# Fitting a minibinder to the loops of an acetyltransferase

A tyrosine sits in one loop of this Paenibacillaceae acetyltransferase, offering a binder both an aromatic ring to lean on and a hydroxyl for hydrogen bonding. Neighbouring loops add a largely hydrophobic surface. Our binder has 66 residues and four helices.

Target sequence: MNKKIIIIGNTEYSRLIRYYIEVDTELEVIAYSVEKDYVETEYFDNIPLIALEELTKSYPVNEYDIILGVGYSKMNTIREKLYRKIKKYGYRVINYIHSTAVISSNSVIGEGNIIMENVVVAPYSTIGSGNIIWNSVNVSHNNVVGNFNSLSVGTSLSGFVEVGNNCFLGNNCTVKNHLKIANYSLIGASSYVSESTEEYQVIVPQKSIVLDRKISTDLI

Starting binder: MRKVTADDVEEILGIDVRELAKESDVPVPEEEIENLSEEQIREILEWAFGEEIAERIMEILRREIS

This is the structural model for those sequences.
């Protein structure tokens, strides 16, 4: 594990990831990197911005590790593409796991994941690679989470849930036990998912009901 | 019927499309972000979720607001 880190990305999300790494770890962020066509300046966030295609010339793979600082654009496919390119160059793509996350010792986690504050990964669970798991997400026991998913703040997966690849699960959605969330599923914020999904399916939350003939002080 | 608005997207899906607009590479003038057109919304959703899912989202929104 190398101490010096290059973050893939040049967005506000990339800058946020640098903040977490620097305050929560002893790792040193040396540069950002994006594909050559997106390099418009020599610096981003006051450190060098390097074309991805030129990384190995100046940053030997045995001296630098990579963290993915790329969000969910195109259903996480941009992050997936960049991950695969970096792996082909020979770099290690490491996890960032916030120090407050609680990860069961018998769970398995791949590489290139971002796991934020107060995430729980319960026993007998598997998390693949390239996922973004935002703060307060609960990955319950016997879950399988594939690759390149985005699990937004507060999402709760019940036991024996399988999440495929390239899914987006919105804030505070809940997935009932024993379900499969198919690849490329989009689950809207606050949804309660009670049936397995089909690929590319979009789930929406139920609308709140306004009781227009009641006022709150009459009820409680 | 009526056109889809940013408020419709947030109410129906819980997706803050105005914040997505700021994050995206879709060219939206800053003064238009509060009142995104339906076509701008479609482009932003496509940037975020890809063409297939954006199309399904637009179909759902149009149905729900009709």
């Amino acid at each position: 594990m190398n101490k010096k880190i290059i973050i893939i990305g040049n967005t506000e999300y990339s800058r946020l990831i640098r903040y977490y790494i620097e305050v929560d770890t002893e790792l040193e962020v040396i540069a950002y990197s994006v594909e050559k066509d997106y390099v418009e300046t020599e610096y981003f966030d006051n450190i060098p911005l390097i074309a991805l295609e030129e990384l190995t010339k100046s940053y030997p793979v045995n001296e630098y590790d990579i963290i993915l600082g790329v969000g969910y654009s195109k259903m996480n496919t941009i992050r997936e593409k960049l991950y695969r390119k970096i792996k082909k160059y020979g770099y290690r793509v490491i996890n960032y796991i916030h120090s407050t996350a609680v990860i069961s010792s018998n769970s398995v986690i791949g590489e290139g994941n971002i796991i934020m504050e107060n995430v729980v990964v319960a026993p007998y669970s598997t998390i693949g690679s390239g996922n973004i798991i935002w703060n307060s997400v609960n990955v319950s026991h016997n879950n399988v989470v594939g690759n390149f998913n985005s699990l937004s703040v507060g999402t709760s997966l019940s036991g024996f849930v399988e999440v495929g690849n390239n899914c987006f699960l919105g804030n505070n959605c809940t997935v009932k036990n024993h379900l499969k969330i198919a690849n490329y599923s989009l689950i809207g914020a606050s949804s309660y998912v009670s049936e397995s999904t089909e690929e590319y399916q979009v789930i929406v939350p139920q609308k709140s009901i306004v009781l227009d003939r009641k006022i709150s002080t009459d009820l409680i | 019927m009526r056109k889809v608005t940013a408020d419709d997207v947030e109410e129906i899906l819980g997706i803050d499309v105005r914040e997505l607009a700021k994050e995206s590479d879709v060219p939206v003038p800053e003064e238009e972000i509060e009142n995104l057109s339906e076509e701008q919304i479609r482009e932003i959703l496509e940037w975020a979720f890809g063409e297939e899912i954006a199309e399904r989202i637009m179909e759902i929104l149009r149905r729900e607001i009709s």

All the structures and binding effects here are computed, not measured. Each variant edits the parent, meaning the best design so far. Edits are always in the binder, and the model cannot confidently place the starting design on the target.

## Glu11→Phe, Leu13→Val, Ile53→Leu

This variant is expected to be a much stronger binder, and becomes the parent. A defined complex appears: Val13 in helix 1 rests on the target's Val204, and Leu53 in helix 4 meets the target's Met75 and Tyr200. Phe11 finds no consistent partner. The two aliphatic edits change shape more than chemistry, which suggests that fit matters, but no single edit can take the credit.

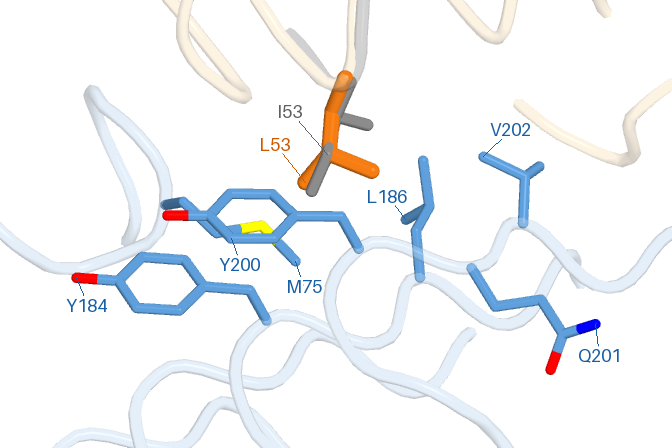
Ile53→Leu near the target's Met75, Leu186 and Tyr200, with the old side chain gray, the new one orange and target residues blue. The close-ups each come from a single predicted structure, whose polar contacts are dashed; a bond that most other predictions lack is treated as absent in the text.

## Val13→Ala, Glu23→Asp, Ala48→Leu

By the model, this trio is far less likely to bind, and the docked arrangement is lost. In the parent, Glu23 in helix 2 lies against the target's Tyr72 and hydrogen-bonds to it. Ala48 in helix 3 touches the same tyrosine while its backbone bonds to the target's Lys74 and Met75. Leucine may crowd that close approach, while the other two edits shorten contacting side chains.

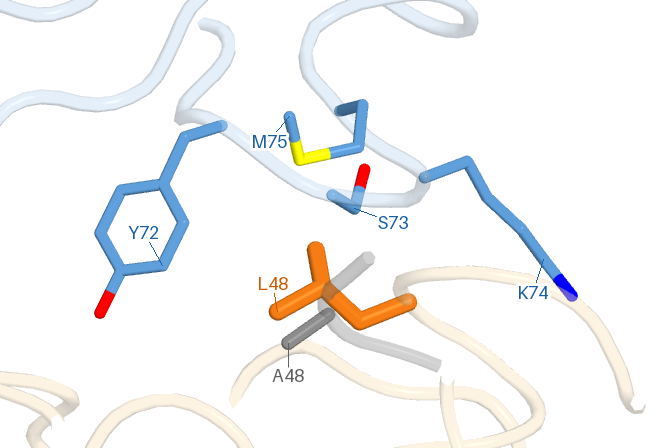
Ala48→Leu beside the target's Tyr72, Ser73, Lys74 and Met75.

## Ile15→Asn, Glu46→Leu, Leu53→His

A much weaker binder is expected, with no reliable placement. The loop residue Ile15 covered the target's Leu186, and Leu53 covered Met75 and Tyr200, so polar replacements plausibly spoil two hydrophobic contacts. Glu46 bonded to the target's Lys74 through its backbone, which leucine could in principle still do.

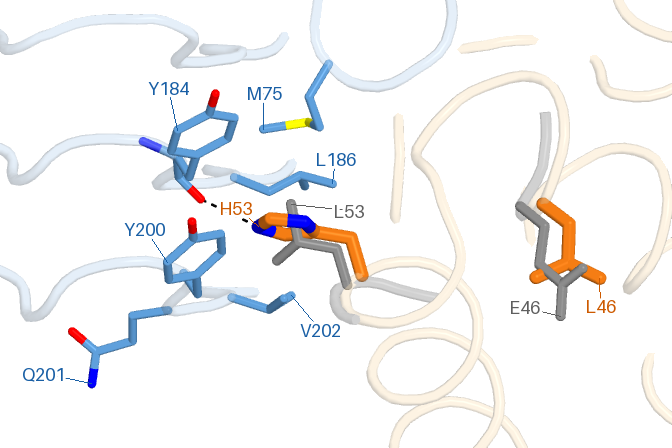
Leu53→His and Glu46→Leu, with the target's Met75, Leu186 and Tyr200.

## Arg56→Tyr, Ile57→Val, Ile60→Met

Predicted binding falls sharply, and the model no longer settles on a complex. All three positions lie in helix 4. Arg56 lay along the target's Tyr200 and hydrogen-bonded to its backbone, a pairing that a rigid ring may not reproduce. Ile57 touched the target's Leu186 and Val202, and Ile60 touched Val202; their replacements stay hydrophobic but change shape.

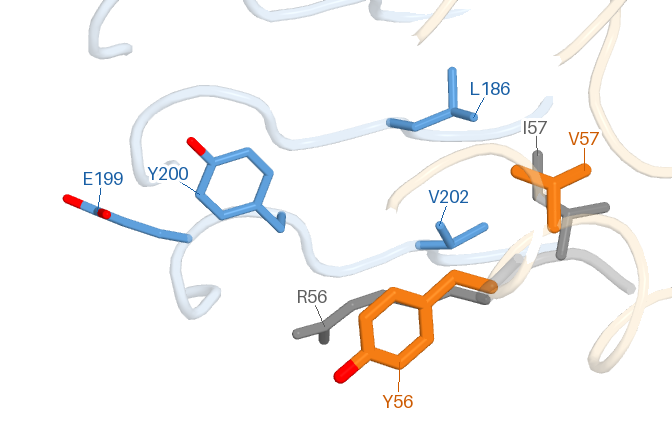
Arg56→Tyr and Ile57→Val near the target's Leu186, Tyr200 and Val202.

## Glu23→Asp, Ala48→Gln, Ile57→Met

The result is expected to be a far weaker binder, without a dependable pose. Glutamine, like leucine, adds bulk where Ala48 nestled against the target's Tyr72. However, Asp23 also accompanies both edits, and Met57 alters the contact with Leu186 and Val202, so crowding is only one candidate.

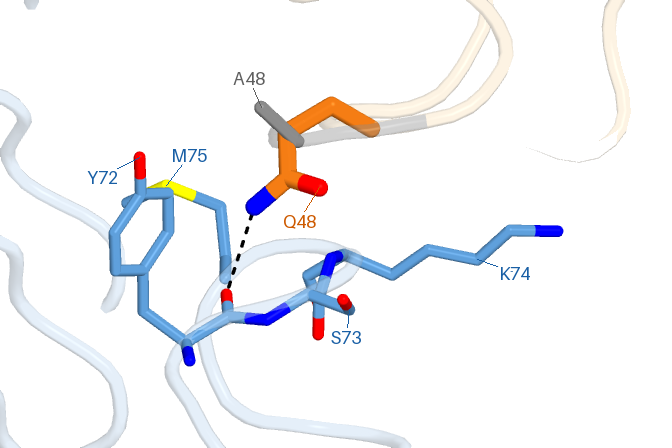
Ala48→Gln next to the target's Tyr72, Lys74 and Met75.

## Glu23→Lys, Ala48→Asp, Leu53→Ala

Binding becomes much less likely in the model, which cannot position this variant. Lys23 reverses the charge of a partner of the target's Tyr72, and Asp48 puts a carboxylate beside closely paired backbones. Ala53 removes most of the side chain that reached Met75 and Tyr200. Any of these could be costly.

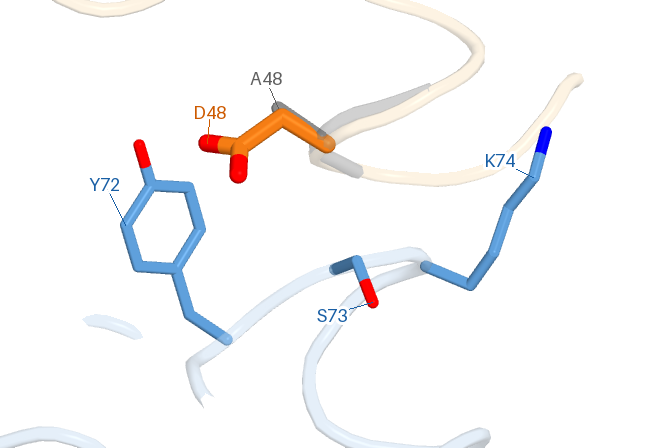
Ala48→Asp, overlaid on the parent's pose, by the target's Tyr72, Ser73 and Lys74.

## Glu23→Leu, Glu52→Ala, Arg56→Tyr

This combination is expected to bind far more weakly, and its placement is uncertain. Leucine cannot make the side-chain hydrogen bond that Glu23 made with the target's Tyr72. Glu52 and Arg56 both lay against the target's Tyr200, so the variant probably loosens its hold on both tyrosines.

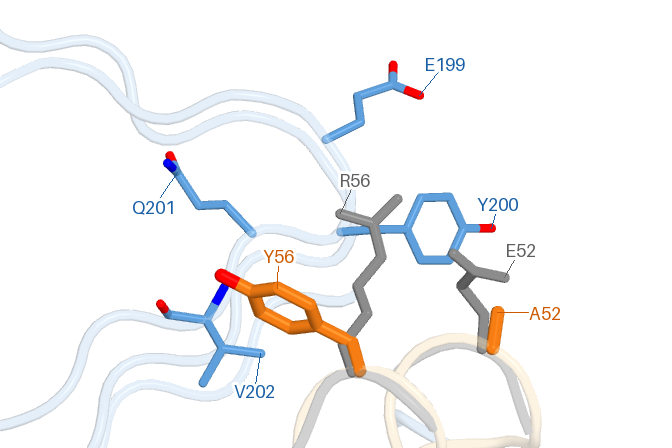
Arg56→Tyr and Glu52→Ala, overlaid on the parent's pose, around the target's Tyr200.

## Val13→Leu, Phe49→Gln, Ile57→Met

The model rates this variant much less likely to bind and finds no convincing complex. Phe49 in helix 3 spanned the target's Met75, Phe168 and Leu186, a greasy patch that polar glutamine should suit poorly. Position 13, the contact with Val204, also reverts to its starting leucine, and position 57 trades a branched side chain for a flexible one.

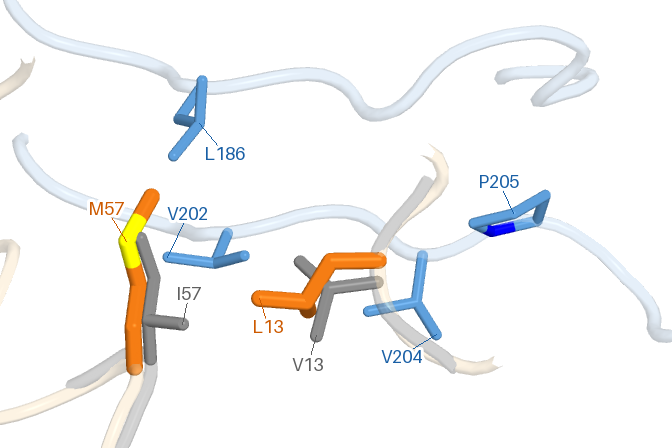
Val13→Leu and Ile57→Met, overlaid on the parent's pose, near the target's Leu186, Val202 and Val204.

## Gly14→Tyr, Arg56→Phe, Ile60→Met

Expected binding drops steeply, and the pose goes with it. Gly14, in the loop after helix 1, shared a backbone hydrogen bond with the target's Ala189, and a large side chain may obstruct that. Phe56 has no side-chain donor for the Tyr200 backbone, and Met60 reshapes the contact with Val202.

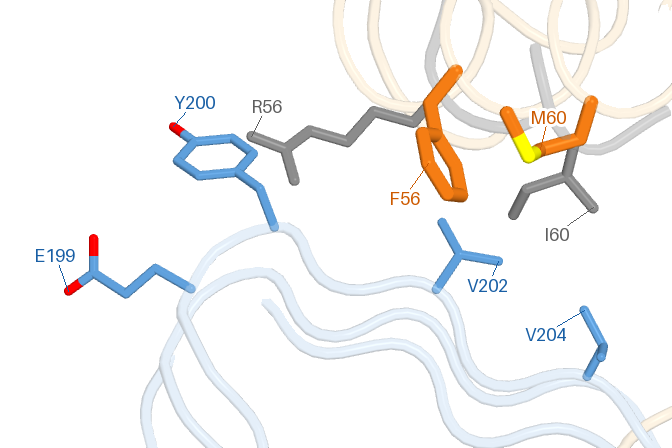
Arg56→Phe and Ile60→Met, overlaid on the parent's pose, near the target's Tyr200 and Val202.

## Glu10→Leu, Phe11→Glu, Val13→Met

These helix 1 edits give what is expected to be a much weaker binder, with no clear docking position. Only Val13 had a lasting contact, with the target's Val204. Methionine may be too long there, though the swaps at 10 and 11 could instead disturb the binder's own fold.

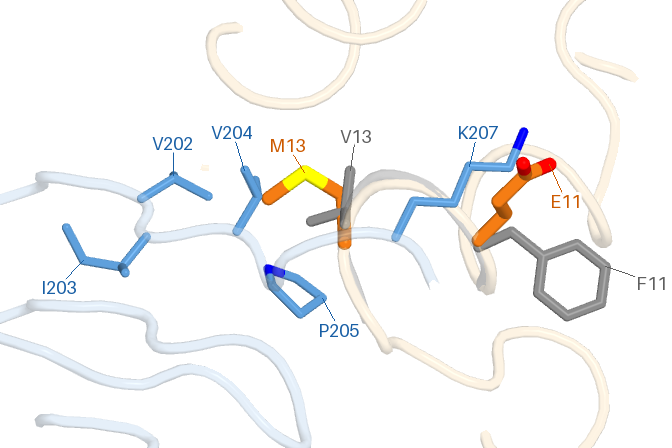
Val13→Met and Phe11→Glu, overlaid on the parent's pose, near the target's Val204 and Lys207.

## Pro27→Glu, Glu55→Asp, Ile57→Thr

This variant is expected to be a stronger binder, and takes over as parent. Neither loop position 27 nor helix 4 position 55 holds a target contact, before or after. Thr57 only grazes the target's Leu186 and Val202, where isoleucine sat firmly, while Leu53 now reaches Leu186. The smaller residue may let helix 4 settle differently, but the contacts do not establish which edit helps.

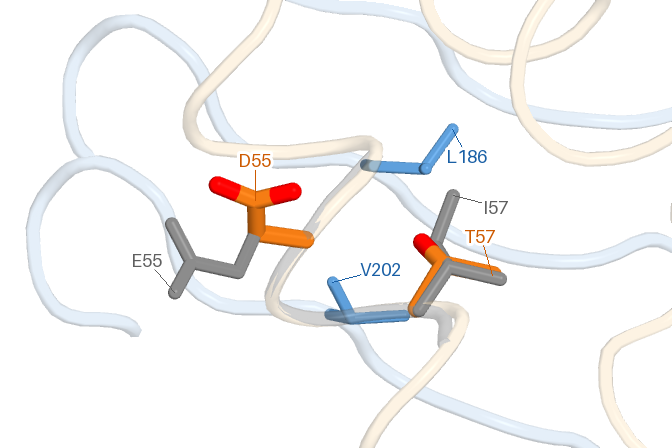
Ile57→Thr and Glu55→Asp, with the target's Leu186 and Val202.

## Ala6→Pro, Glu23→Gln, Arg63→Lys

By the model, binding is much less likely, although a pose survives. Gln23 keeps the hydrogen bond to the target's Tyr72 but stops lying against it. Elsewhere, Ile15 leaves the target's Leu186 and Phe11 settles against Lys207. Positions 6 and 63 stay off the interface, though proline could distort helix 1.

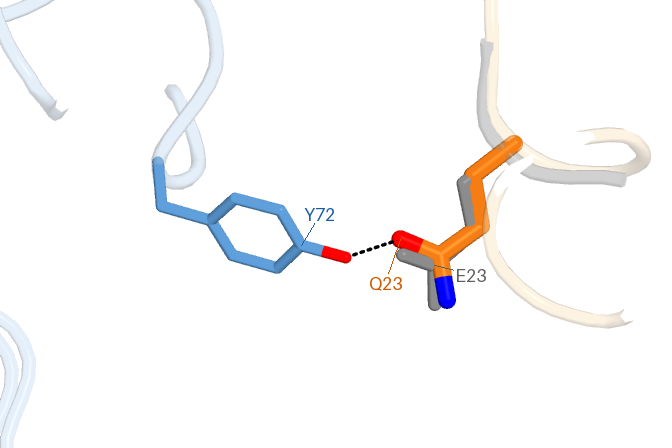
Glu23→Gln beside the target's Tyr72.

## Lys3→Glu, Glu23→Gln, Arg63→Lys

Predicted binding is essentially unchanged, so the parent stays. This time Gln23 retains both kinds of contact with the target's Tyr72, suggesting that the negative charge is dispensable. Positions 3 and 63 have no regular target partner. Since the previous variant shares two of these edits, Pro6 is the likeliest cause of its decline, unless Glu3 compensates here.

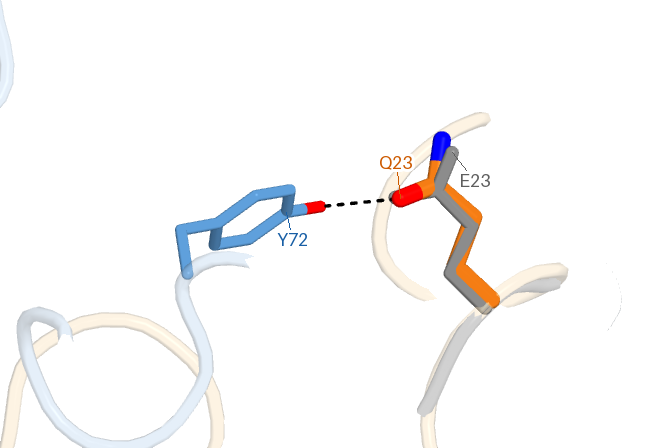
Glu23→Gln with the target's Tyr72.

## Leu53→Ile, Arg56→Phe, Thr57→Met

A far weaker binder is expected, and the model cannot dock it with confidence. Position 53, which touched the target's Met75, Leu186 and Tyr200, returns to its starting isoleucine. Phe56 forfeits arginine's hydrogen bond to Tyr200, and Met57 adds length where threonine made only a glancing contact.

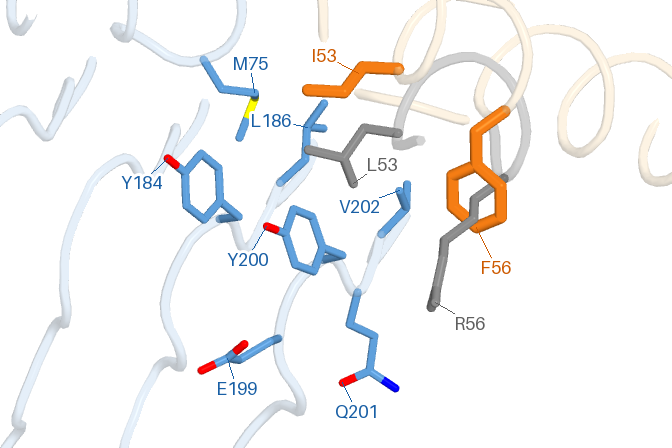
Leu53→Ile and Arg56→Phe among the target's Met75, Leu186, Tyr200 and Val202.

## Phe11→Ile, Glu23→Asp, Leu53→Met

This variant is much less likely to bind, by the model, though it still docks. Ile11 presses on the target's Lys207, which phenylalanine only brushed. The shorter Asp23 hydrogen-bonds to Tyr72 without lying against it, and Met53 keeps Leu186 and Tyr200 but loses Met75. Those losses may outweigh the added contact.

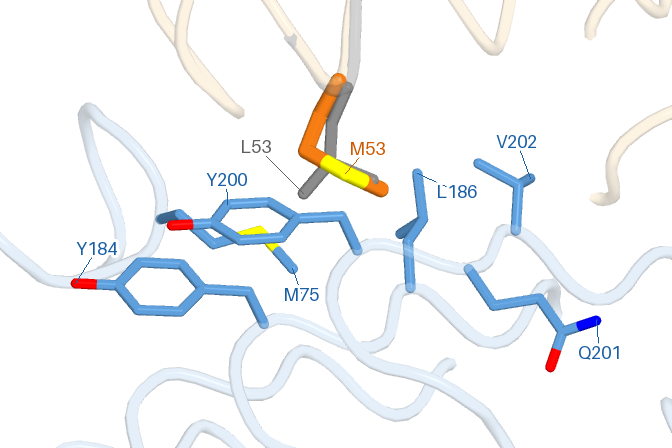
Leu53→Met near the target's Met75, Leu186 and Tyr200.

## What this target wants

The best design carries Glu11→Phe, Leu13→Val, Ile53→Leu, Pro27→Glu, Glu55→Asp and Ile57→Thr. It has a confidently modelled interface and is expected to be a much stronger binder than the start.

Final binder: MRKVTADDVEFIVGIDVRELAKESDVEVPEEEIENLSEEQIREILEWAFGEELADRTMEILRREIS

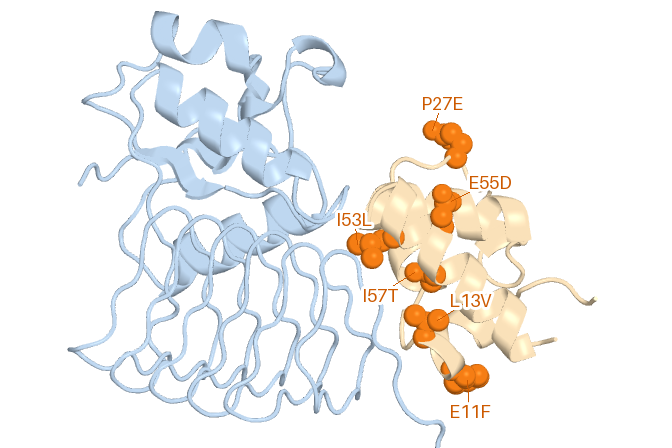
The whole final complex, with the target pale blue, the binder pale orange and side chains that differ from the start as orange spheres.

Because edits came in threes, each positional preference is an inference. Around the target's Tyr72, the predictions favor Leu20, Trp47 and a small Ala48, plus a polar residue at 23 long enough to both bond and pack: glutamate or glutamine. The binder's backbone at 46 to 48 hydrogen-bonds to the target's Lys74 and Met75, and Gly14 does likewise with Ala189.

On the hydrophobic surface, they favor Phe49 and Leu53 over the target's Met75 and Leu186, Ile15 on Leu186, Val13 on Val204 and Ile60 on Val202, with a compact threonine at 57. The target's Tyr200 takes the long side chains of Glu52 and Arg56, the latter also bonding to its backbone.

The predictions argue against bulk at 14 or 48, polar residues at 15, 49 or 53, aromatic rings at 56, and proline in helix 1. Even conservative swaps at 13 and 53 appear in variants with much weaker predicted binding, so shape seems to matter as well as hydrophobicity.